A phenylalanine on a helix of the HicA toxin from Lachnospiraceae offers a binder an aromatic surface amid charged neighbours. This toxin-antitoxin protein is the target, and the binder is a nanobody of 116 residues. Every structure here, and every effect on binding, is computed rather than measured.

The target sequence, possibly one domain of the protein: MPKKKDLIEKLFRKPYPRNFTTRELDTLMGKCNCVKFQGGRGSGIGYRHTITGRQVQFDGPHPGNELYRDMVDRIKNFIIEIDEKE

The starting nanobody: QVQLQESGGGLVQAGGSLRLSCVASGRISDNIIMVWFRQAPGKERKFVAAIFRDSTHYAESVKGRFTISRDNAKNTVHLQMNSLKPEDTAVYYCHSLYLRDDPSYWGKGTQVTVSS

Predicted structure:
Amino acid sequence: MPKKKDLIEKLFRKPYPRNFTTRELDTLMGKCNCVKFQGGRGSGIGYRHTITGRQVQFDGPHPGNELYRDMVDRIKNFIIEIDEKE
Amino acid sequence: QVQLQESGGGLVQAGGSLRLSCVASGRISDNIIMVWFRQAPGKERKFVAAIFRDSTHYAESVKGRFTISRDNAKNTVHLQMNSLKPEDTAVYYCHSLYLRDDPSYWGKGTQVTVSS
């Protein structure tokens, strides 16, 4: 299993990671004390930080299993912000 | 244990530039994300910029105007702030974010005031 450090390194690759998968995201978020939840329409995904209660949620379809660039940016913001609040 | 000390803040006219520095007392390892936050009076701290190894990430409000950089030889992180606006007025904090269970560290902050 990839370590948290390796997933963060991949998430921060310049200019963006080519193929950061939703499986890798699930693993990273688990290592950050987050729980996954399903979005309101059943097709979206979200993560809730168990300590602070902060959430990030992505709507809509997932035709591939890879993160879009805006999702990568939002995950970076989220990881930084939950650490700030812990 | 790492201690962080910011410097370089001051009063500047809109459109001007400032360069902030954050010096760490201990070695900054490759496993640490260094982050600048800012806090305007009565507001929550907001993310500004982050650097992890050679990778940088910026808040949308500062992208293209601010540049974060790291000088590993001096254990220093910089924030070059160009095209400053009154909305950039805040106390700027340097923050170390460990990717493990180690504690995070904060600096004491440096005031940046941008006059119109």
């Amino acid at each position: 299993m990839p370590k948290k450090k390796d997933l963060i390194e991949k998430l921060f690759r310049k200019p963006y990671p080519r193929n950061f998968t939703t499986r890798e995201l699930d693993t990273l978020m688990g290592k950050c004390n987050c729980v996954k939840f399903q979005g309101g329409r059943g097709s979206g995904i979200g993560y809730r930080h168990t300590i602070t209660g902060r959430q990030v949620q992505f709507d809509g379809p997932h035709p591939g299993n890879e993160l879009y660039r805006d999702m990568v940016d939002r995950i970076k913001n989220f990881i930084i912000e939950i650490d700030e609040k812990e | 244990q790492v201690q962080l000390q910011e410097s370089g803040g001051g009063l500047v006219q809109a459109g001007g530039s400032l360069r902030l520095s954050c010096v760490a007392s201990g070695r900054i390892s490759d496993n640490i994300i260094m982050v600048w936050f800012r806090q305007a009076p009565g507001k929550e701290r907001k993310f500004v910029a982050a650097i992890f190894r050679d990778s940088t990430h910026y808040a949308e409000s500062v992208k293209g105007r601010f540049t974060i950089s790291r000088d590993n030889a001096k254990n220093t992180v910089h924030l070059q702030m160009n095209s400053l606006k009154p909305e950039d007025t805040a106390v700027y904090y340097c923050h170390s974010l460990y990717l493990r269970d180690d504690p995070s560290y904060w600096g004491k902050g440096t005031q940046v005031t941008v006059s119109s």

Residues are numbered sequentially along each chain, not by an antibody scheme. Each candidate carries mutations in the nanobody and is compared with the parent, the best design up to that point.

## Ala50 and Tyr98

With Ala50 to Leu and Tyr98 to Trp, is the candidate predicted to bind more or less avidly than the parent?

Less avidly, so both are dropped. Ala50 in CDR2 only grazes the target's Ile80, and Tyr98 in CDR3 has no lasting contact. Both mutations add bulk, but the candidate cannot be placed reliably on the target, leaving the cause open.

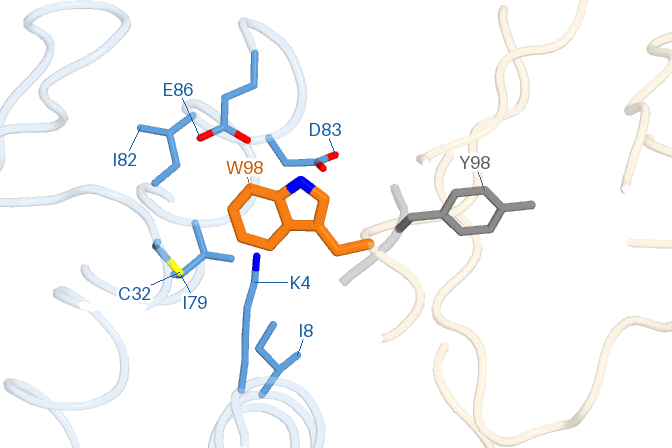
Tyr98 to Trp with target residues including Ile79, Ile82 and Asp83; close-ups show the old side chain gray, the new one orange and the target's residues blue. The close-ups each come from a single predicted structure, whose polar contacts are dashed; the description keeps to bonds found in a majority of the models.

## His95

Does His95 to Tyr weaken the modelled interaction?

No, it tightens, and this candidate becomes the parent. The CDR3 histidine hydrogen-bonds to the target's Asp83. Tyrosine keeps that bond, adds one to the Asp83 backbone and rests against the target's Glu84. Its longer reach and hydroxyl tip probably suit this acidic stretch of helix.

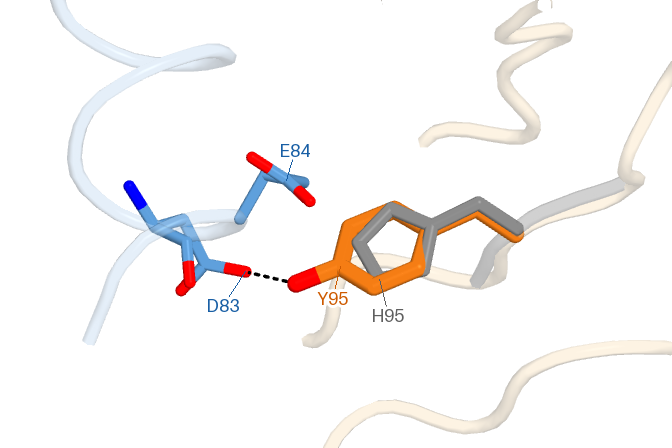
His95 to Tyr with the target's Asp83 and Glu84.

## Phe52 and His57

After Phe52 to Pro and His57 to Asn, is predicted binding up, down or flat?

Far down, and the parent stays. In CDR2, Phe52 lies against the target's Glu9 and Phe12, while His57 touches its Asp73 and Lys76 and hydrogen-bonds to its Asn77. The candidate has no trustworthy pose, though losing both rings plausibly strips support from two helices at once.

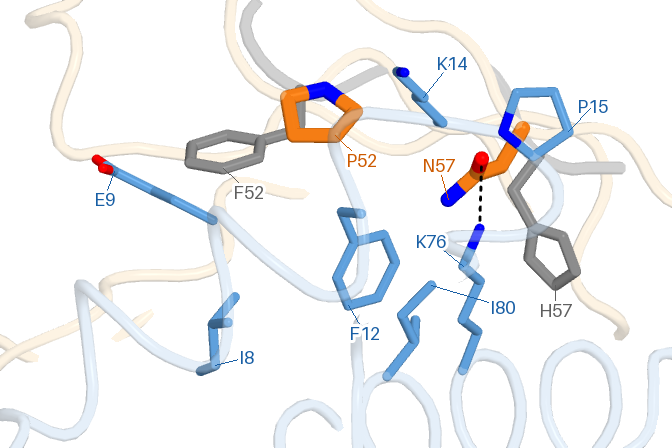
Phe52 to Pro and His57 to Asn with the target's Glu9, Phe12 and Lys76.

## His57 alone

Is a candidate with only His57 to Asn expected to bind less well than the parent?

Yes, less well, and it is set aside. The smaller asparagine still touches the target's Lys76 but loses Asp73 and the bond to Asn77. Contacts shift elsewhere, including a new bond from the binder's Ser55 to the target's Lys14 backbone, without making up the loss. The milder decline suggests that proline added to the previous candidate's damage.

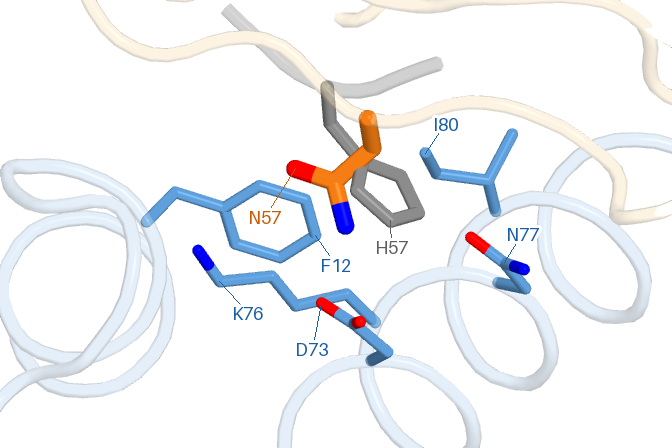
His57 to Asn with the target's Asp73, Lys76 and Asn77.

## Arginine at position 57

His57 to Arg leaves predicted binding about equal to the parent's: true or false?

False; it is far worse, and histidine stays. No dependable pose emerges to show what replaces the histidine's contacts. A long, positive side chain may fit poorly beside the target's Lys76, despite the nearby Asp73.

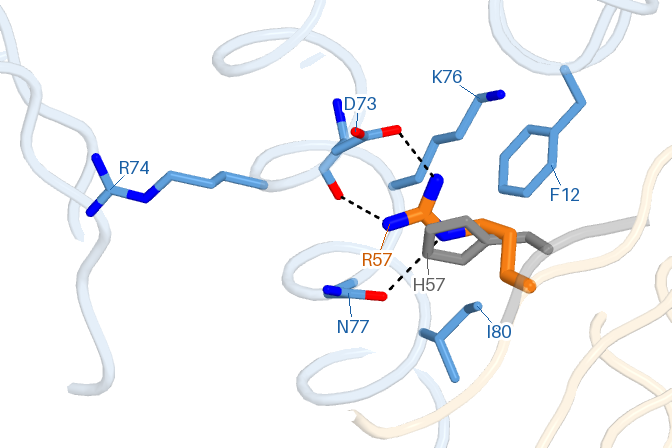
His57 to Arg with the target's Asp73, Arg74, Lys76 and Asn77.

## Phe52 and Arg100

Do Phe52 to Leu and Arg100 to Glu make modelled binding more or less avid?

More avid, and both carry forward. Leucine touches the target's Glu9 and Phe12, as phenylalanine does. Arg100 in CDR3 has no persistent partner in the parent, whereas glutamate lies against the target's Lys5. A negative charge should suit that lysine better, but no salt bridge appears, and neither mutation can claim the gain alone.

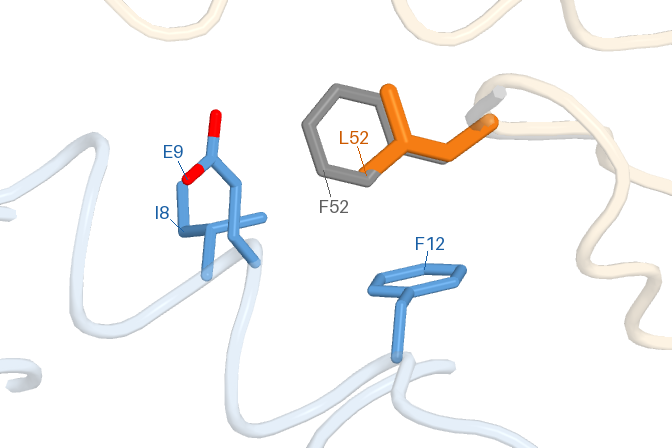
Phe52 to Leu with the target's Ile8, Glu9 and Phe12.

## Leu99

Does Leu99 to Phe weaken the computed interaction?

Yes, it does, so leucine remains. This CDR3 leucine sits against the target's Lys5, Ile8 and Glu9, and phenylalanine reaches only Lys5 and Ile8. A broad, flat ring may fit this helix surface less snugly than a branched aliphatic chain.

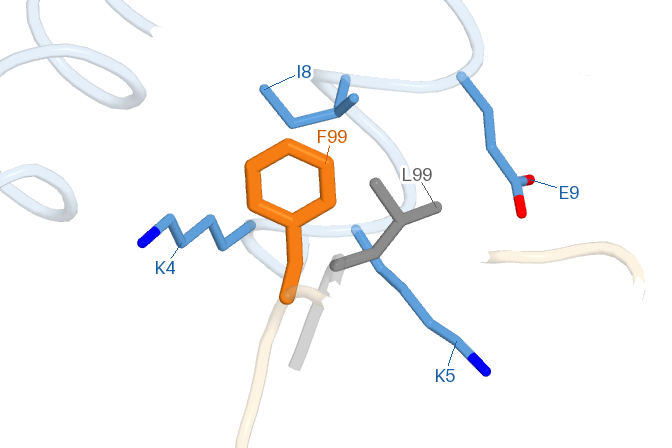
Leu99 to Phe with the target's Lys5, Ile8 and Glu9.

## Thr56 and Leu97

Which way does predicted binding move after Thr56 to Pro and Leu97 to Met: up, down or nowhere?

Up, making this the new parent. Methionine in CDR3 keeps leucine's contacts with the target's Ile80 and Asp83 and extends to its Ile79. Neither residue at position 56 holds a target contact, though proline may stiffen CDR2, where the binder's Asp54 gains a backbone hydrogen bond to the target's Lys14. Either mutation could contribute.

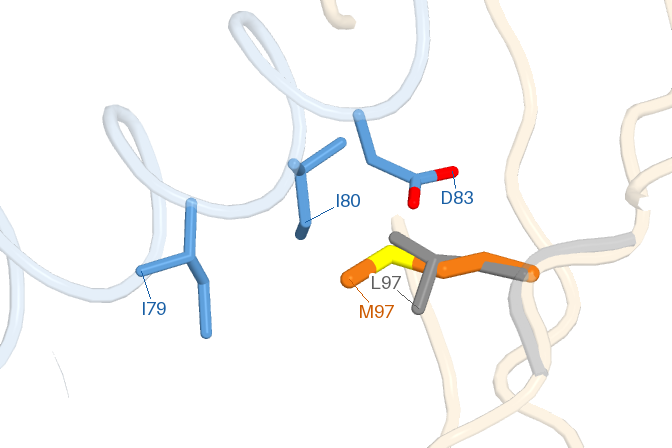
Leu97 to Met with the target's Ile79, Ile80 and Asp83.

## His57 and Tyr95

With His57 to Leu and Tyr95 to Ala, is the candidate expected to bind less well?

Yes, far less well, and neither is kept. Leucine still touches the target's Asp73 and Lys76 but cannot hydrogen-bond to its Asn77. Alanine gives up all of tyrosine's bonds and packing at the target's Asp83 and Glu84. Removing both polar anchors probably explains the drop, in unknown shares.

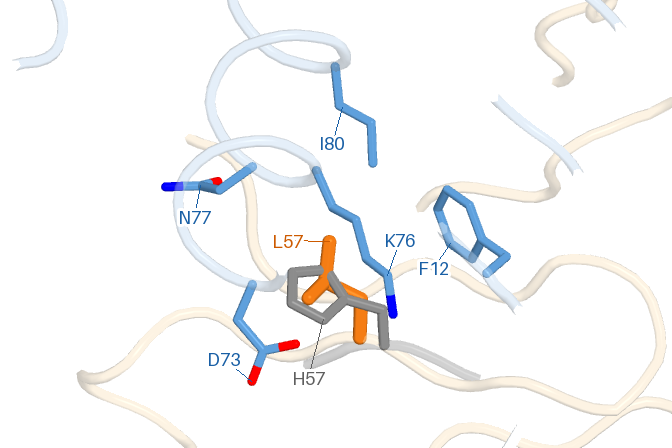
His57 to Leu with the target's Asp73, Lys76 and Asn77.

## Leu52 and Arg53

Is it true that Leu52 to His with Arg53 to Leu matches the parent in predicted binding?

No, it falls far short and is discarded. Histidine keeps the target's Glu9 but loses its Phe12, and leucine forfeits arginine's salt bridge to Glu9. The binder's Asp54 and Ser55 also lose their bonds to the target's Lys14 and Phe12, suggesting that much of CDR2 loosens.

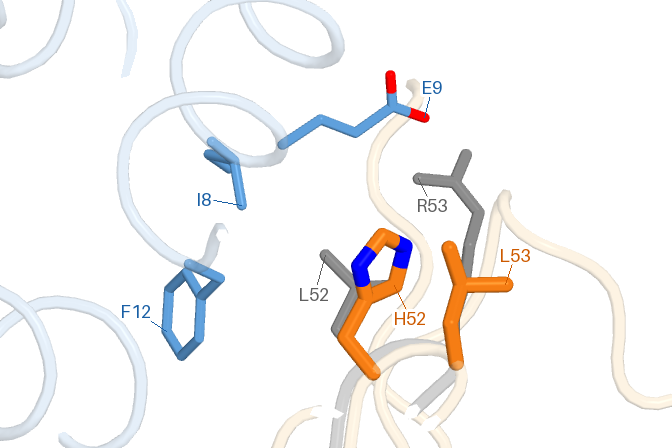
Leu52 to His and Arg53 to Leu with the target's Glu9 and Phe12.

## Ser55 and Tyr95

Should Ser55 to Val with Tyr95 to His bind more or less avidly, according to the prediction?

Less avidly, so the parent holds. Valine still touches the target's Phe12 and Lys14 but lacks serine's hydrogen bond to the Phe12 backbone. Histidine retains only a bond to the target's Asp83, undoing an earlier gain. A new salt bridge from the binder's Asp101 to the target's Lys4 does not compensate.

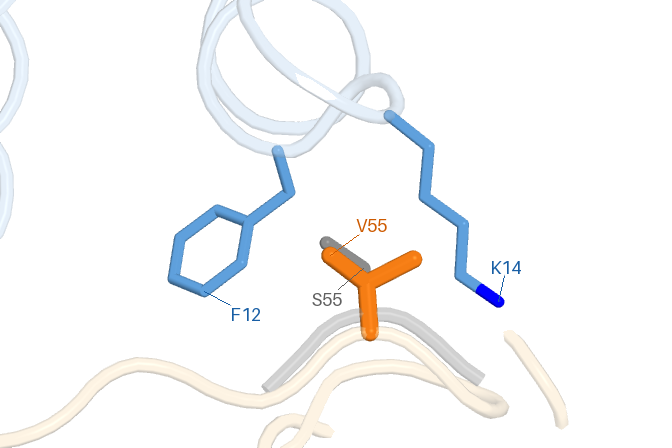
Ser55 to Val with the target's Phe12 and Lys14.

## Asp54 and Leu99

Do Asp54 to Asn and Leu99 to Ile weaken the predicted interaction?

No, it is essentially unaffected, and the parent is retained. Asparagine loses the salt bridge to the target's Lys14 but keeps the backbone hydrogen bond. Isoleucine touches the target's Lys5 and Ile8, as leucine does in this parent, and adds Glu9. Both mutations roughly preserve size and may be harmless, or their effects may cancel.

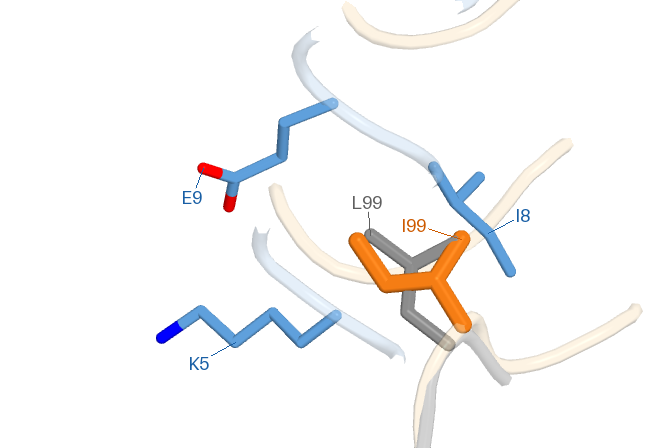
Leu99 to Ile with the target's Lys5, Ile8 and Glu9.

## Asn31 and Ile33

Is computed binding up, down or flat after Asn31 to Trp and Ile33 to Thr?

Sharply down, and both are rejected. In the parent's CDR1, Asn31 touches the target's Lys5 and Ile33 meets its Phe12. The candidate's position is too uncertain to read contacts from. Tryptophan could crowd the helix, and threonine offers Phe12 less hydrophobic surface.

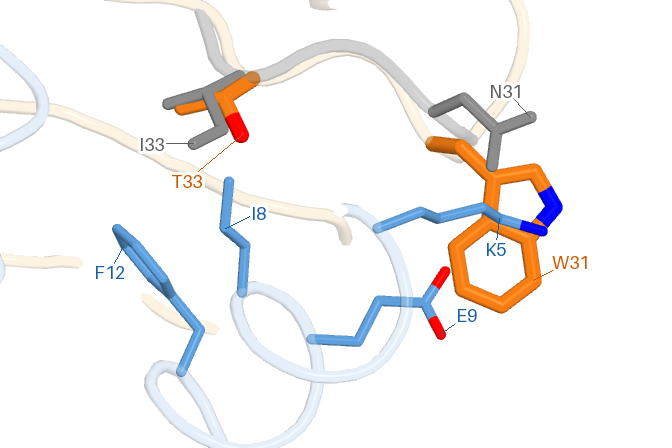
Asn31 to Trp and Ile33 to Thr, laid onto the earlier design's pose, with the target's Lys5 and Phe12.

## Asn31 and Ser55

Do Asn31 to Arg and Ser55 to Lys give a candidate predicted to bind less well?

Yes, and it goes no further. Arginine gains a salt bridge to the target's Glu9 but puts positive charge beside its Lys5. Lysine lies along the target's Phe12, Arg13 and Lys14 without serine's backbone bond, and the bridge from the binder's Asp54 to Lys14 disappears. This already basic region may resist more positive charge.

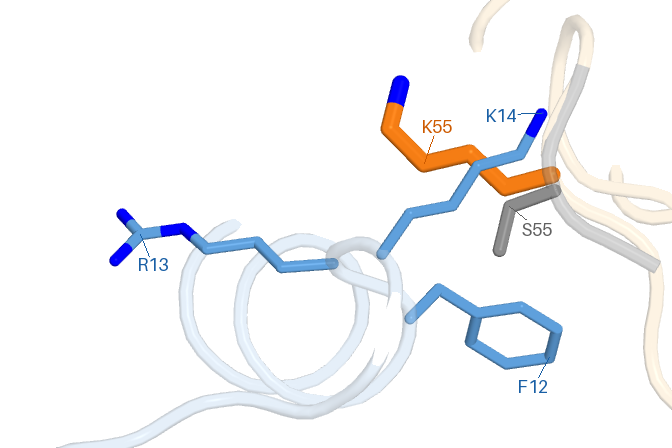
Ser55 to Lys with the target's Phe12, Arg13 and Lys14.

## Ile33 and Ser55

True or false: with Ile33 to Tyr and Ser55 to Ile, modelled binding is about unchanged?

False; it is far worse, and the parent stands. Both original residues touch the target's Phe12, and both replacements are larger. Crowding and the loss of serine's hydroxyl are plausible causes, but no reliable pose is available to check them.

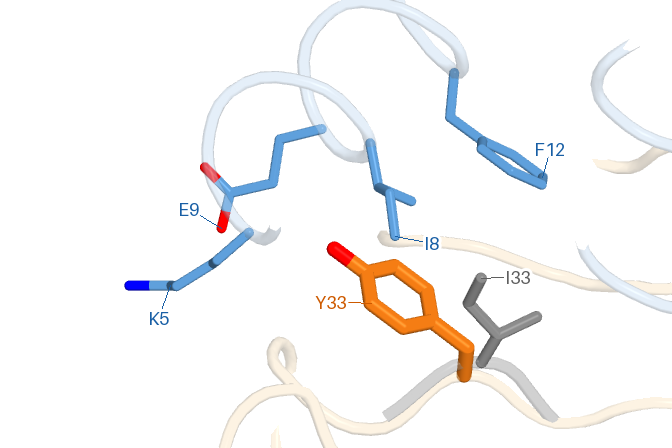
Ile33 to Tyr, laid onto the earlier design's pose, with the target's Ile8, Glu9 and Phe12.

## Arg53

Does Arg53 to Ser make the candidate a more or less avid binder in the prediction?

About equally avid, so arginine stays. Serine loses both the packing and the salt bridge with the target's Glu9, yet this costs little, perhaps because water competes for such charges. The earlier large drop with His52 and Leu53 therefore probably reflects more than the missing bridge.

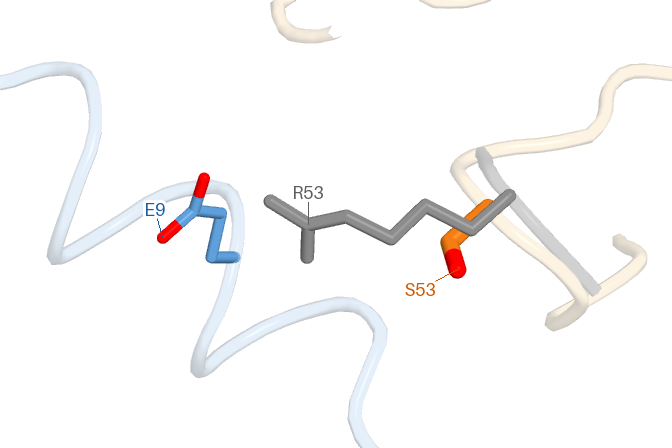
Arg53 to Ser with the target's Glu9.

## Leu52 and Ser55

Is the modelled interaction weakened by Leu52 to Phe and Ser55 to Val?

Yes, and neither is adopted. Phenylalanine adds the target's Ile8 to leucine's contacts with Glu9 and Phe12. Valine still touches Phe12 but loses the backbone bond and the target's Lys14, and the binder's Asp54 lets go of Lys14 too. The extra packing apparently cannot replace these links.

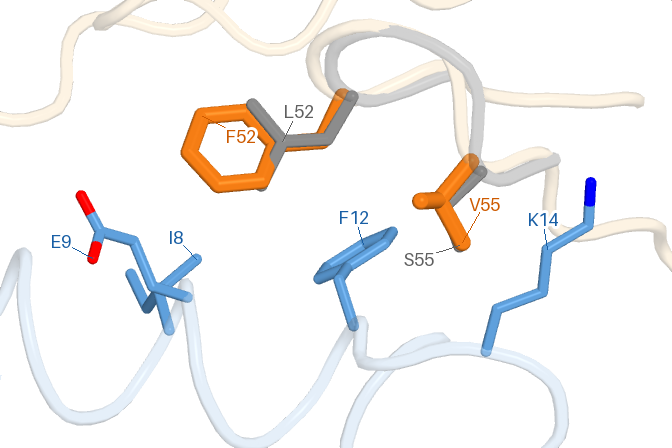
Leu52 to Phe and Ser55 to Val with the target's Ile8, Glu9, Phe12 and Lys14.

## Ser55 and His57

Where does predicted binding go after Ser55 to Asp and His57 to Ile: up, down or nowhere?

Far down, leaving the parent in place. The mutations replace the side chains that hydrogen-bond to the target's Phe12 backbone and Asn77. Isoleucine cannot form such a bond, and aspartate is a poor partner for a backbone carbonyl, but without a credible pose this remains an inference.

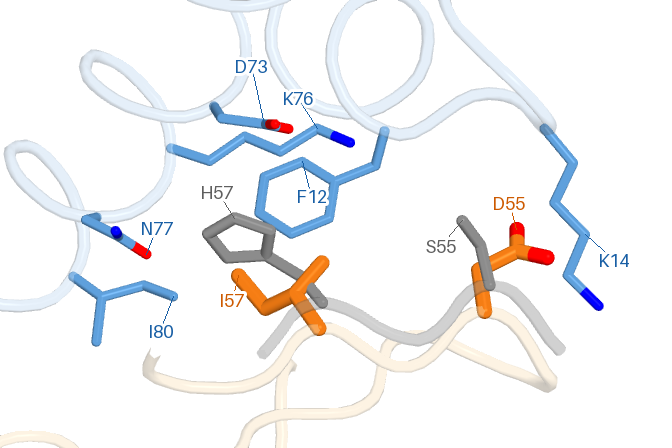
Ser55 to Asp and His57 to Ile with the target's Phe12, Lys14, Lys76 and Asn77.

## What the target wants

The best design carries Phe52 to Leu, Thr56 to Pro, His95 to Tyr, Leu97 to Met and Arg100 to Glu. It is predicted to bind far better than the starting nanobody, with a confidently modelled interface.

Its sequence: QVQLQESGGGLVQAGGSLRLSCVASGRISDNIIMVWFRQAPGKERKFVAAILRDSPHYAESVKGRFTISRDNAKNTVHLQMNSLKPEDTAVYYCYSMYLEDDPSYWGKGTQVTVSS

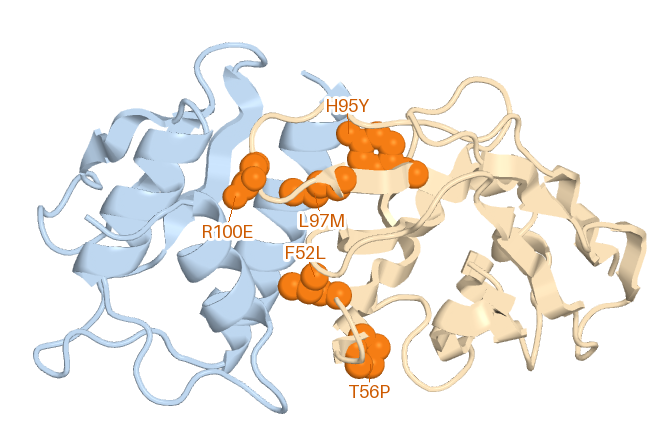
The final complex, with the target pale blue, the binder pale orange and side chains that differ from the start as orange spheres.

The predictions favor hydrophobic cover over two target patches. The binder's Ile33 and Leu52 meet Phe12, with an aliphatic residue at position 99 against nearby Ile8. Its Val35, Phe37, Phe47 and Met97 gather around the target's Ile80.

They also favor well-placed hydrogen bonds: tyrosine at binder position 95 for the target's Asp83 and Glu84, histidine at 57 for its Asn77, and a small serine at 55 for its Phe12 backbone. Every candidate replacing His57 or Ser55 is predicted to bind worse, although Ser55 only ever changes alongside another residue.

Salt bridges from the binder's Arg53 and, less certainly, Asp54 look dispensable. The predictions argue against an aromatic ring at position 99 and, more tentatively, against added bulk at 33 or 55 and positive charge facing the target's Lys5, Lys14 or Lys76.